# Substitutions in a nanobody directed at a hemerythrin-like protein

A helical surface that mixes small nonpolar side chains with amides and charged groups poses two problems at once. A binder must cover the nonpolar atoms closely, and it must offer partners to the polar groups that it shields from water. Here the surface belongs to a hemerythrin-like domain-containing protein from Betaproteobacteria, and the binder is a nanobody. All structures and binding changes described are computed predictions, not laboratory measurements.

Target sequence: MNEIHMPTALLSGVAEMDDQHDRLFNEIVQVKCALLEVAGDHADGLALLSRFAEDLEAHFAWEEEAARAKGIPFDEGHFKEHRKITAFVQAKVGEVSRGECNIPALMVFMERCFETHVAQYDLKLGHDLQAAHAPR

Starting nanobody: QVQLVESGGGLVQAGGSLRLSCAASGSFSQILLMGWYRQAPGKQREVVATSYTEDIIKYADSVKGRFTISRDNDKNTVDLQMNNLKPEDTADYYCRAKVSDRYGGLYDYWGQGTQVTVSS

Numbering is sequential along each chain and follows no antibody scheme. All three binding loops reach the target. In CDR1, Leu32 lies against target Val29, Gln30 and Cys33. In CDR2, Tyr52 and Ile56 meet target Asp44 and Leu48. In CDR3, Arg96 and Lys98 pair with target Glu37, while Leu106 rests on target Lys32 and Cys33. Each design is made from and compared with the baseline, the best sequence so far.

1. Histidine in place of binder Phe28, with glutamate in place of Gly104, appears to impair predicted binding severely. Phe28 only grazes target Asn2, whereas the Gly104 backbone hydrogen-bonds to target Lys32. The variant cannot be placed reliably on the target, and the effects of the two substitutions cannot be separated.

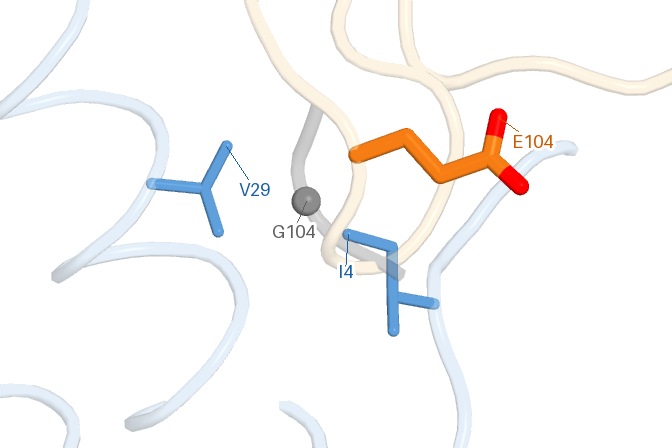
Glutamate (orange) in place of Gly104 (gray) near target Ile4 and Val29 (blue), with the variant laid onto the earlier pose. Only one of the repeated predictions is pictured each time, with dashes for its possible hydrogen bonds; the text follows the consensus of the predictions, so the two can differ.

2. Once valine stands in place of binder Tyr52, the nanobody is predicted to grip more loosely than the baseline. The tyrosine spans target Cys33, Ala34, Asp44 and Leu48. Valine may be too short to cover this patch, although no dependable pose confirms that.

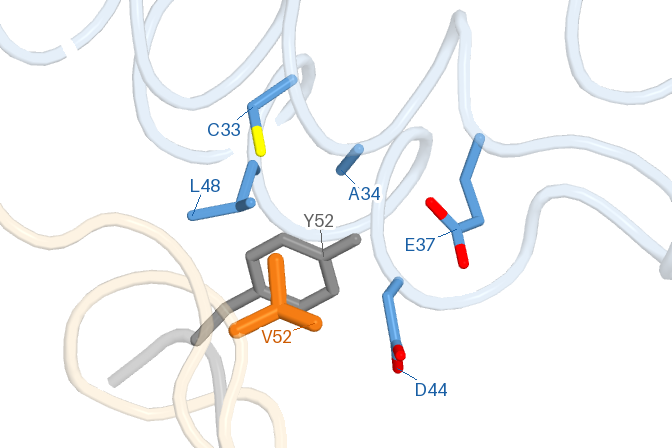
Valine in place of Tyr52, overlaid on the earlier pose, with target Cys33, Ala34, Asp44 and Leu48.

3. When glutamate is introduced in place of binder Gly105, predicted binding is improved. Neither residue keeps a steady contact with the target, so contacts do not explain the gain. One possibility is that replacing a flexible glycine steadies CDR3. This design becomes the baseline.

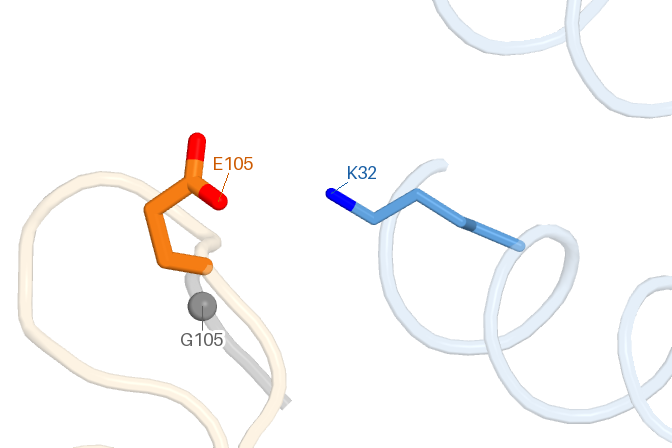
Glutamate in place of Gly105, with target Lys32.

4. Arginine in place of binder Lys98, with isoleucine in place of Ser100, is predicted to be highly detrimental to binding. Lys98 lies against target Cys33 and forms a salt bridge with Glu37, while Ser100 brushes target Ile4 and Val29. No credible pose remains. Because charge is conserved, added bulk at either position is a plausible cause.

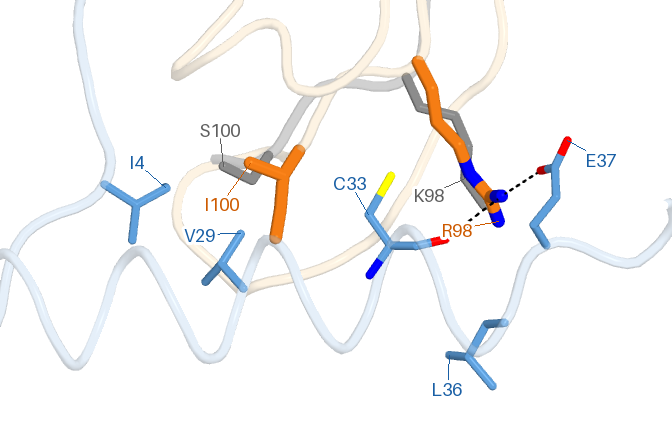
Arginine and isoleucine in place of Lys98 and Ser100, with target Ile4, Val29, Cys33 and Glu37.

5. Valine in place of binder Leu32, with alanine in place of Leu33, appears to impair modelled binding greatly. Leu32 covers target Val29, Gln30 and Cys33, and Leu33 just reaches that cysteine. Shortening both probably removes nonpolar contact, but the resulting complex is too uncertain to inspect.

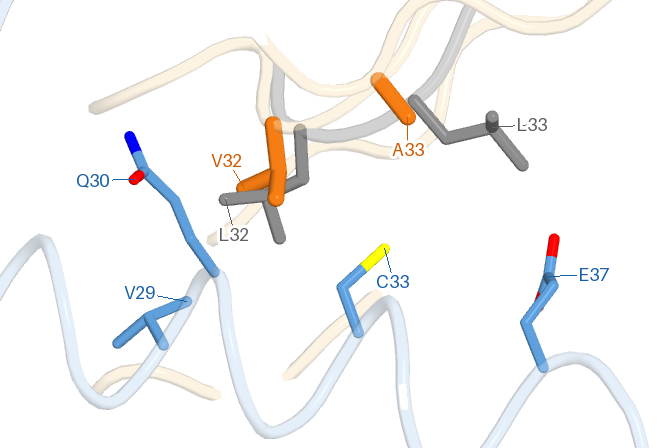
Valine and alanine in place of Leu32 and Leu33, with target Val29, Gln30, Cys33 and Glu37.

6. With phenylalanine in place of binder Leu106, the nanobody is expected to hold the target far more loosely. Leucine fits against target Lys32 and Cys33, whereas the variant has no well-defined placement. Both side chains are hydrophobic, which suggests that the larger, flat ring is the wrong shape for this space.

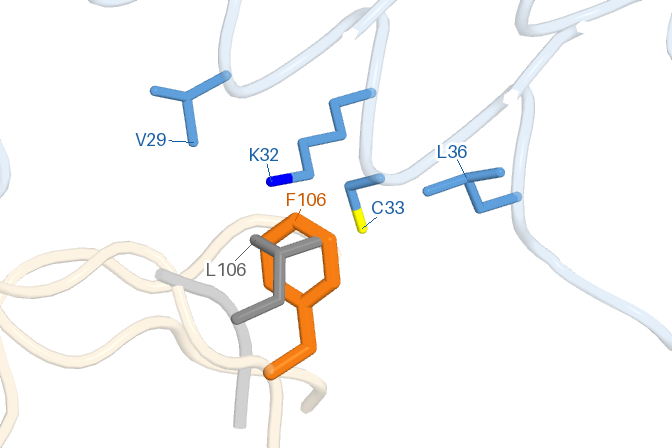
Phenylalanine in place of Leu106, with target Val29, Lys32, Cys33 and Leu36.

7. When serine is introduced in place of binder Gly104, predicted binding is essentially unchanged. Serine keeps the backbone hydrogen bond to target Lys32, touches target Phe25 and Val29, and hydrogen-bonds to target Glu111. These additions may only repay the cost of taking polar groups out of water. The baseline keeps glycine.

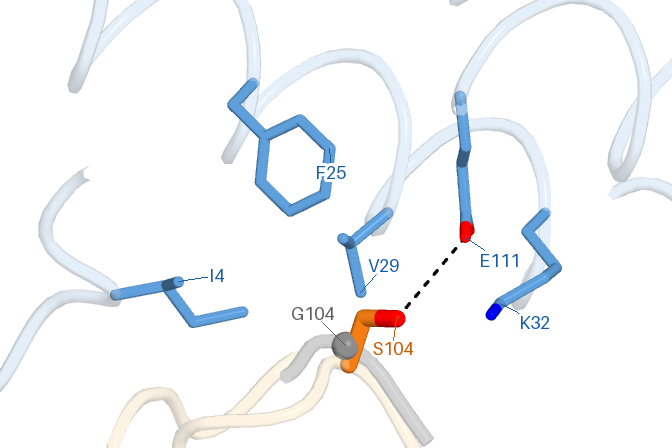
Serine in place of Gly104, with target Phe25, Val29, Lys32 and Glu111.

8. Leucine in place of binder Lys98 is likely, by computation, to be very detrimental to binding. Lysine offers a hydrocarbon stem to target Cys33 and a positive tip to Glu37. Leucine can imitate only the stem, so the missing salt bridge is a reasonable explanation, though the variant gives no trustworthy pose.

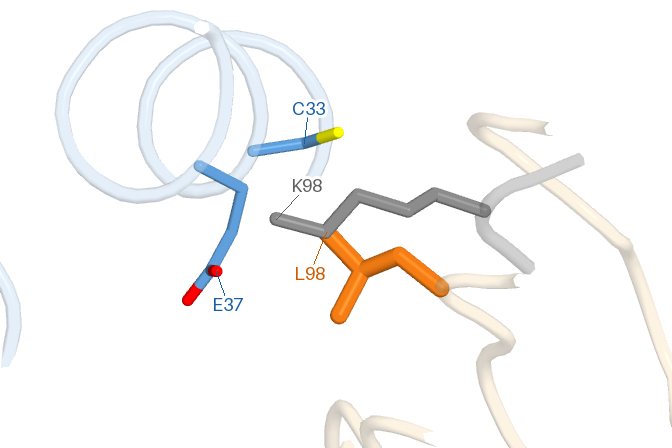
Leucine in place of Lys98, with target Cys33 and Glu37.

9. Lysine in place of binder Leu32 appears to improve predicted binding. It preserves the packing against target Val29, Gln30 and Cys33 and adds hydrogen bonds to the side chain and backbone of target Asn26, while its own backbone bonds to target Gln30. Elsewhere, binder Leu106 gains contact with target Val29, binder Gln30 releases Asn26, and binder Ser29 loses a backbone bond to target Glu3. A long stem ending in a hydrogen-bond donor seems to suit this nonpolar patch and its polar rim. The lysine joins Glu105 in the baseline.

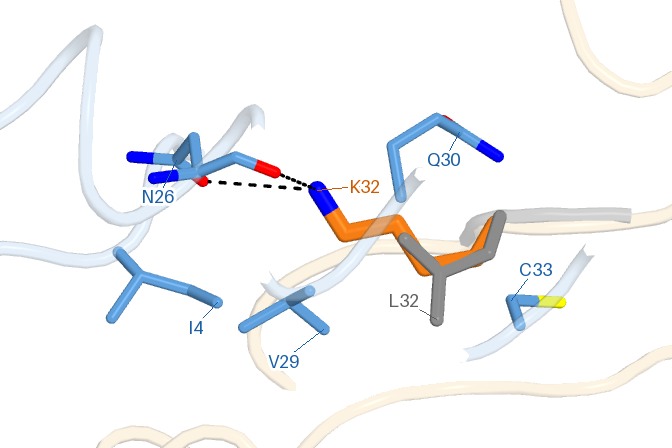
Lysine in place of Leu32, with target Asn26, Val29, Gln30 and Cys33.

10. Once proline stands in place of binder Ser29 and leucine in place of Asp55, the predicted grip is much looser. Position 29 only skims the target's amino terminus, before and after. Leu55 gives up the aspartate's salt bridge to target Arg51, and binder Leu106 leaves target Val29, although the binder's Tyr52 backbone gains a bond to target Gln30. Either the lost charge or proline's restriction of CDR1 could be responsible.

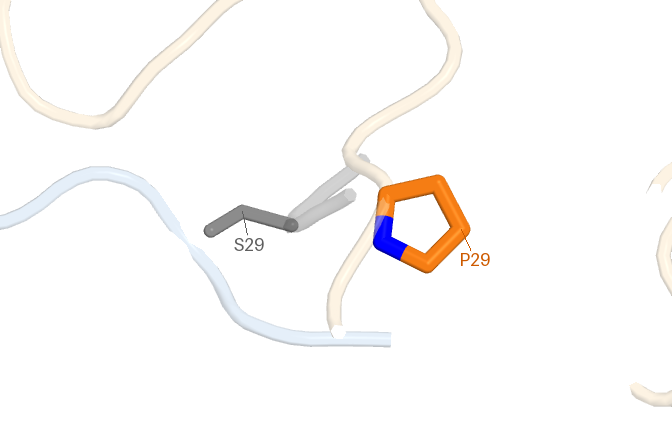
Proline in place of Ser29, with the old binder laid onto the new pose and no target residue near enough to draw.

11. When tryptophan is introduced in place of binder Tyr52, modelled binding is greatly weakened. In this baseline the tyrosine sits against target Cys33, Ala34 and Asp44. The variant finds no convincing placement, perhaps because the fused rings of tryptophan need more room than the site allows.

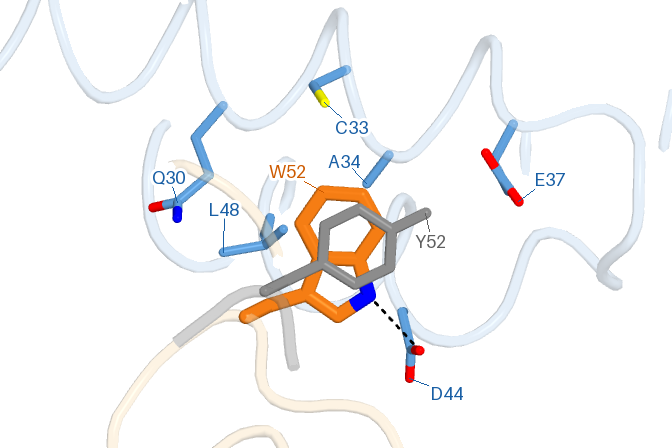
Tryptophan in place of Tyr52, with target Cys33, Ala34, Asp44 and Leu48.

12. Glycine in place of binder Leu33, with arginine in place of Leu106, is expected to be strongly detrimental to binding. Leu33 lightly touches target Cys33 and Glu37, and Leu106 covers target Val29, Lys32 and Cys33. Removing one side chain and bringing a positive charge near the target's lysine could each do harm, and no reliable pose distinguishes them.

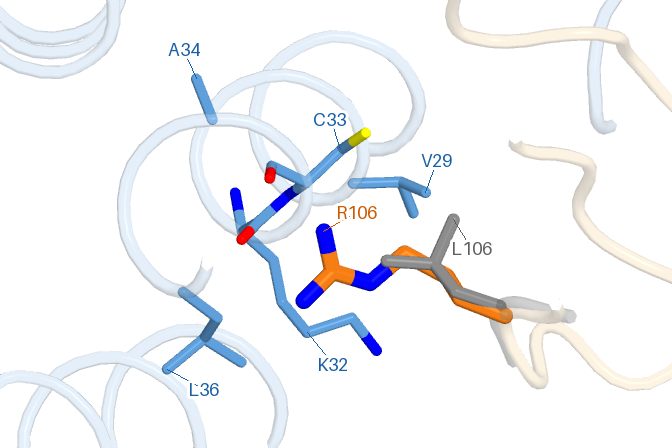
Arginine in place of Leu106, overlaid on the earlier pose, with target Val29, Lys32 and Cys33.

13. Arginine in place of binder Lys32, with isoleucine in place of Tyr52, appears to improve computed binding. Arginine retains the lysine's contacts. Isoleucine leaves target Cys33 but stays against Ala34 and Asp44, and its backbone bonds to target Gln30. Binder Leu33 now settles onto target Cys33 and Glu37, and binder Thr53 onto target Leu48. Binder Asp55 loses its salt bridge to target Arg51, and Leu106 its contact with target Val29. The loops may seat better overall, but neither substitution can be credited alone. Both enter the baseline.

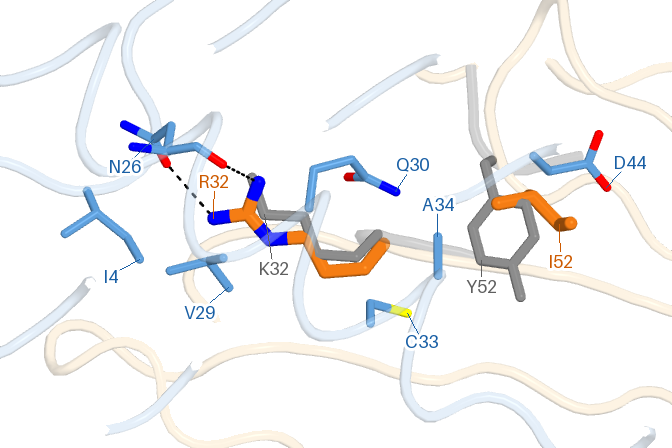
Arginine and isoleucine in place of binder Lys32 and Tyr52, with target Asn26, Gln30, Ala34 and Asp44.

14. With glutamine in place of binder Arg32, the nanobody is predicted to grip far more loosely. The shorter, neutral side chain still meets target Val29 and Cys33, but the hydrogen bonds to target Asn26 and Gln30 disappear. The effect seems to spread to CDR2, where Ile52 parts from target Gln30 and Asp44, and Thr53 from target Leu48.

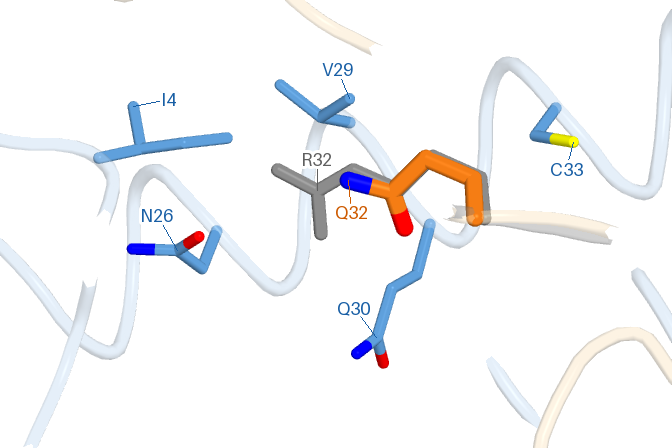
Glutamine in place of Arg32, with target Asn26, Val29, Gln30 and Cys33.

15. When tryptophan is introduced in place of binder Arg32, predicted binding is sharply weakened. The rings spread over target Ile4, Asn26, Val29, Gln30 and Cys33, and binder Leu106 regains Val29. However, the hydrogen bonds made by Arg32 are gone, along with the same CDR2 contacts lost with glutamine. Broader packing apparently cannot make up for them.

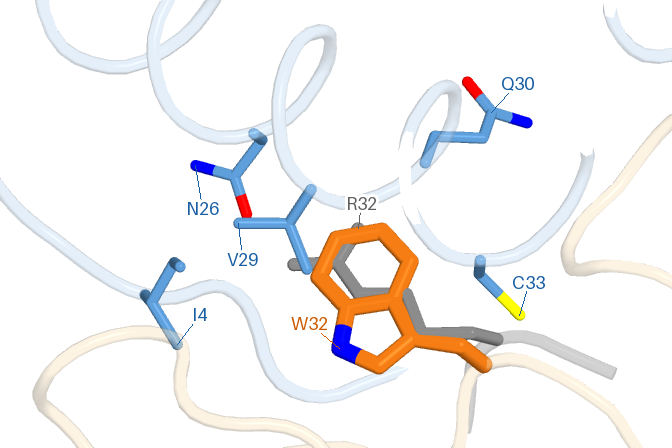
Tryptophan in place of Arg32, with target Ile4, Asn26, Val29, Gln30 and Cys33.

16. Lysine in place of binder Arg32, with glutamate in place of Tyr107, is predicted to be very unfavorable for binding. No dependable complex emerges. Lysine makes the same contacts in design 9 that arginine makes in the baseline, and Tyr107 has no lasting target contact, so contacts offer little explanation. The tyrosine may support the shape of CDR3, or lysine may work less well alongside Ile52.

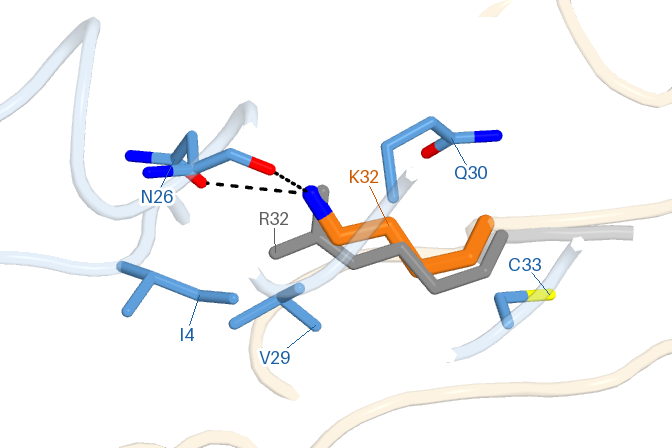
Lysine in place of Arg32, with target Asn26, Val29, Gln30 and Cys33.

17. Histidine in place of binder Arg96, with phenylalanine in place of Lys98, appears to impair modelled binding severely. Phenylalanine keeps the contact with target Cys33, but histidine scarcely reaches target Glu37, and both salt bridges to that glutamate vanish. Binder Tyr37 supplies a hydrogen bond instead, probably a poor replacement for charged partners.

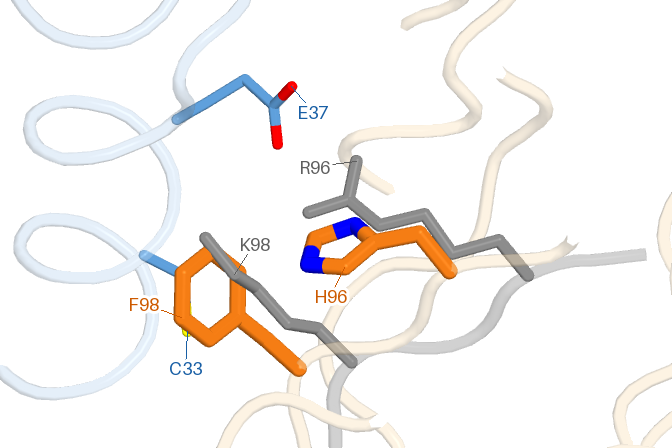
Histidine and phenylalanine in place of Arg96 and Lys98, with target Cys33 and Glu37.

The best of the series is design 13, which differs from the start by arginine in place of Leu32, isoleucine in place of Tyr52 and glutamate in place of Gly105. Its predicted binding is far better than that of the starting nanobody, although its interface is modelled with only moderate confidence.

Final nanobody: QVQLVESGGGLVQAGGSLRLSCAASGSFSQIRLMGWYRQAPGKQREVVATSITEDIIKYADSVKGRFTISRDNDKNTVDLQMNNLKPEDTADYYCRAKVSDRYGELYDYWGQGTQVTVSS

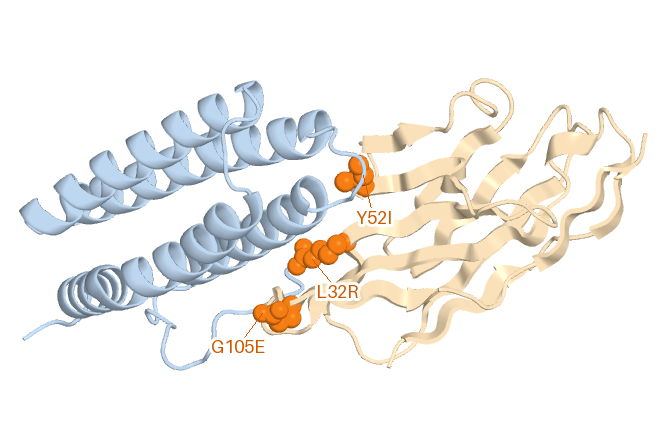
The final complex, with the target pale blue, the binder pale orange and the side chains that differ from the start as orange spheres.

The predictions favor a binder that covers target Val29, Cys33 and Ala34 with aliphatic groups and satisfies the polar residues on either side. Binder position 32 does best with a long, positively charged donor, arginine or lysine, that lies along the helix and reaches target Asn26. On the other side, binder Arg96 and Lys98 pair with target Glu37.

Medium-sized nonpolar side chains supply much of the packing: leucine at binder positions 33 and 106, and isoleucine at 56 and, alongside Arg32, at 52. Position 104 bonds through its backbone and accepts glycine or serine, while glutamate is favored over glycine at 105 despite making no steady contact.

The predictions disfavor removing the positive partners of target Glu37, and placing glutamine or tryptophan at binder position 32, valine or tryptophan at 52, or phenylalanine at 106. On this surface, matching shape and polarity appears to matter more than adding bulk.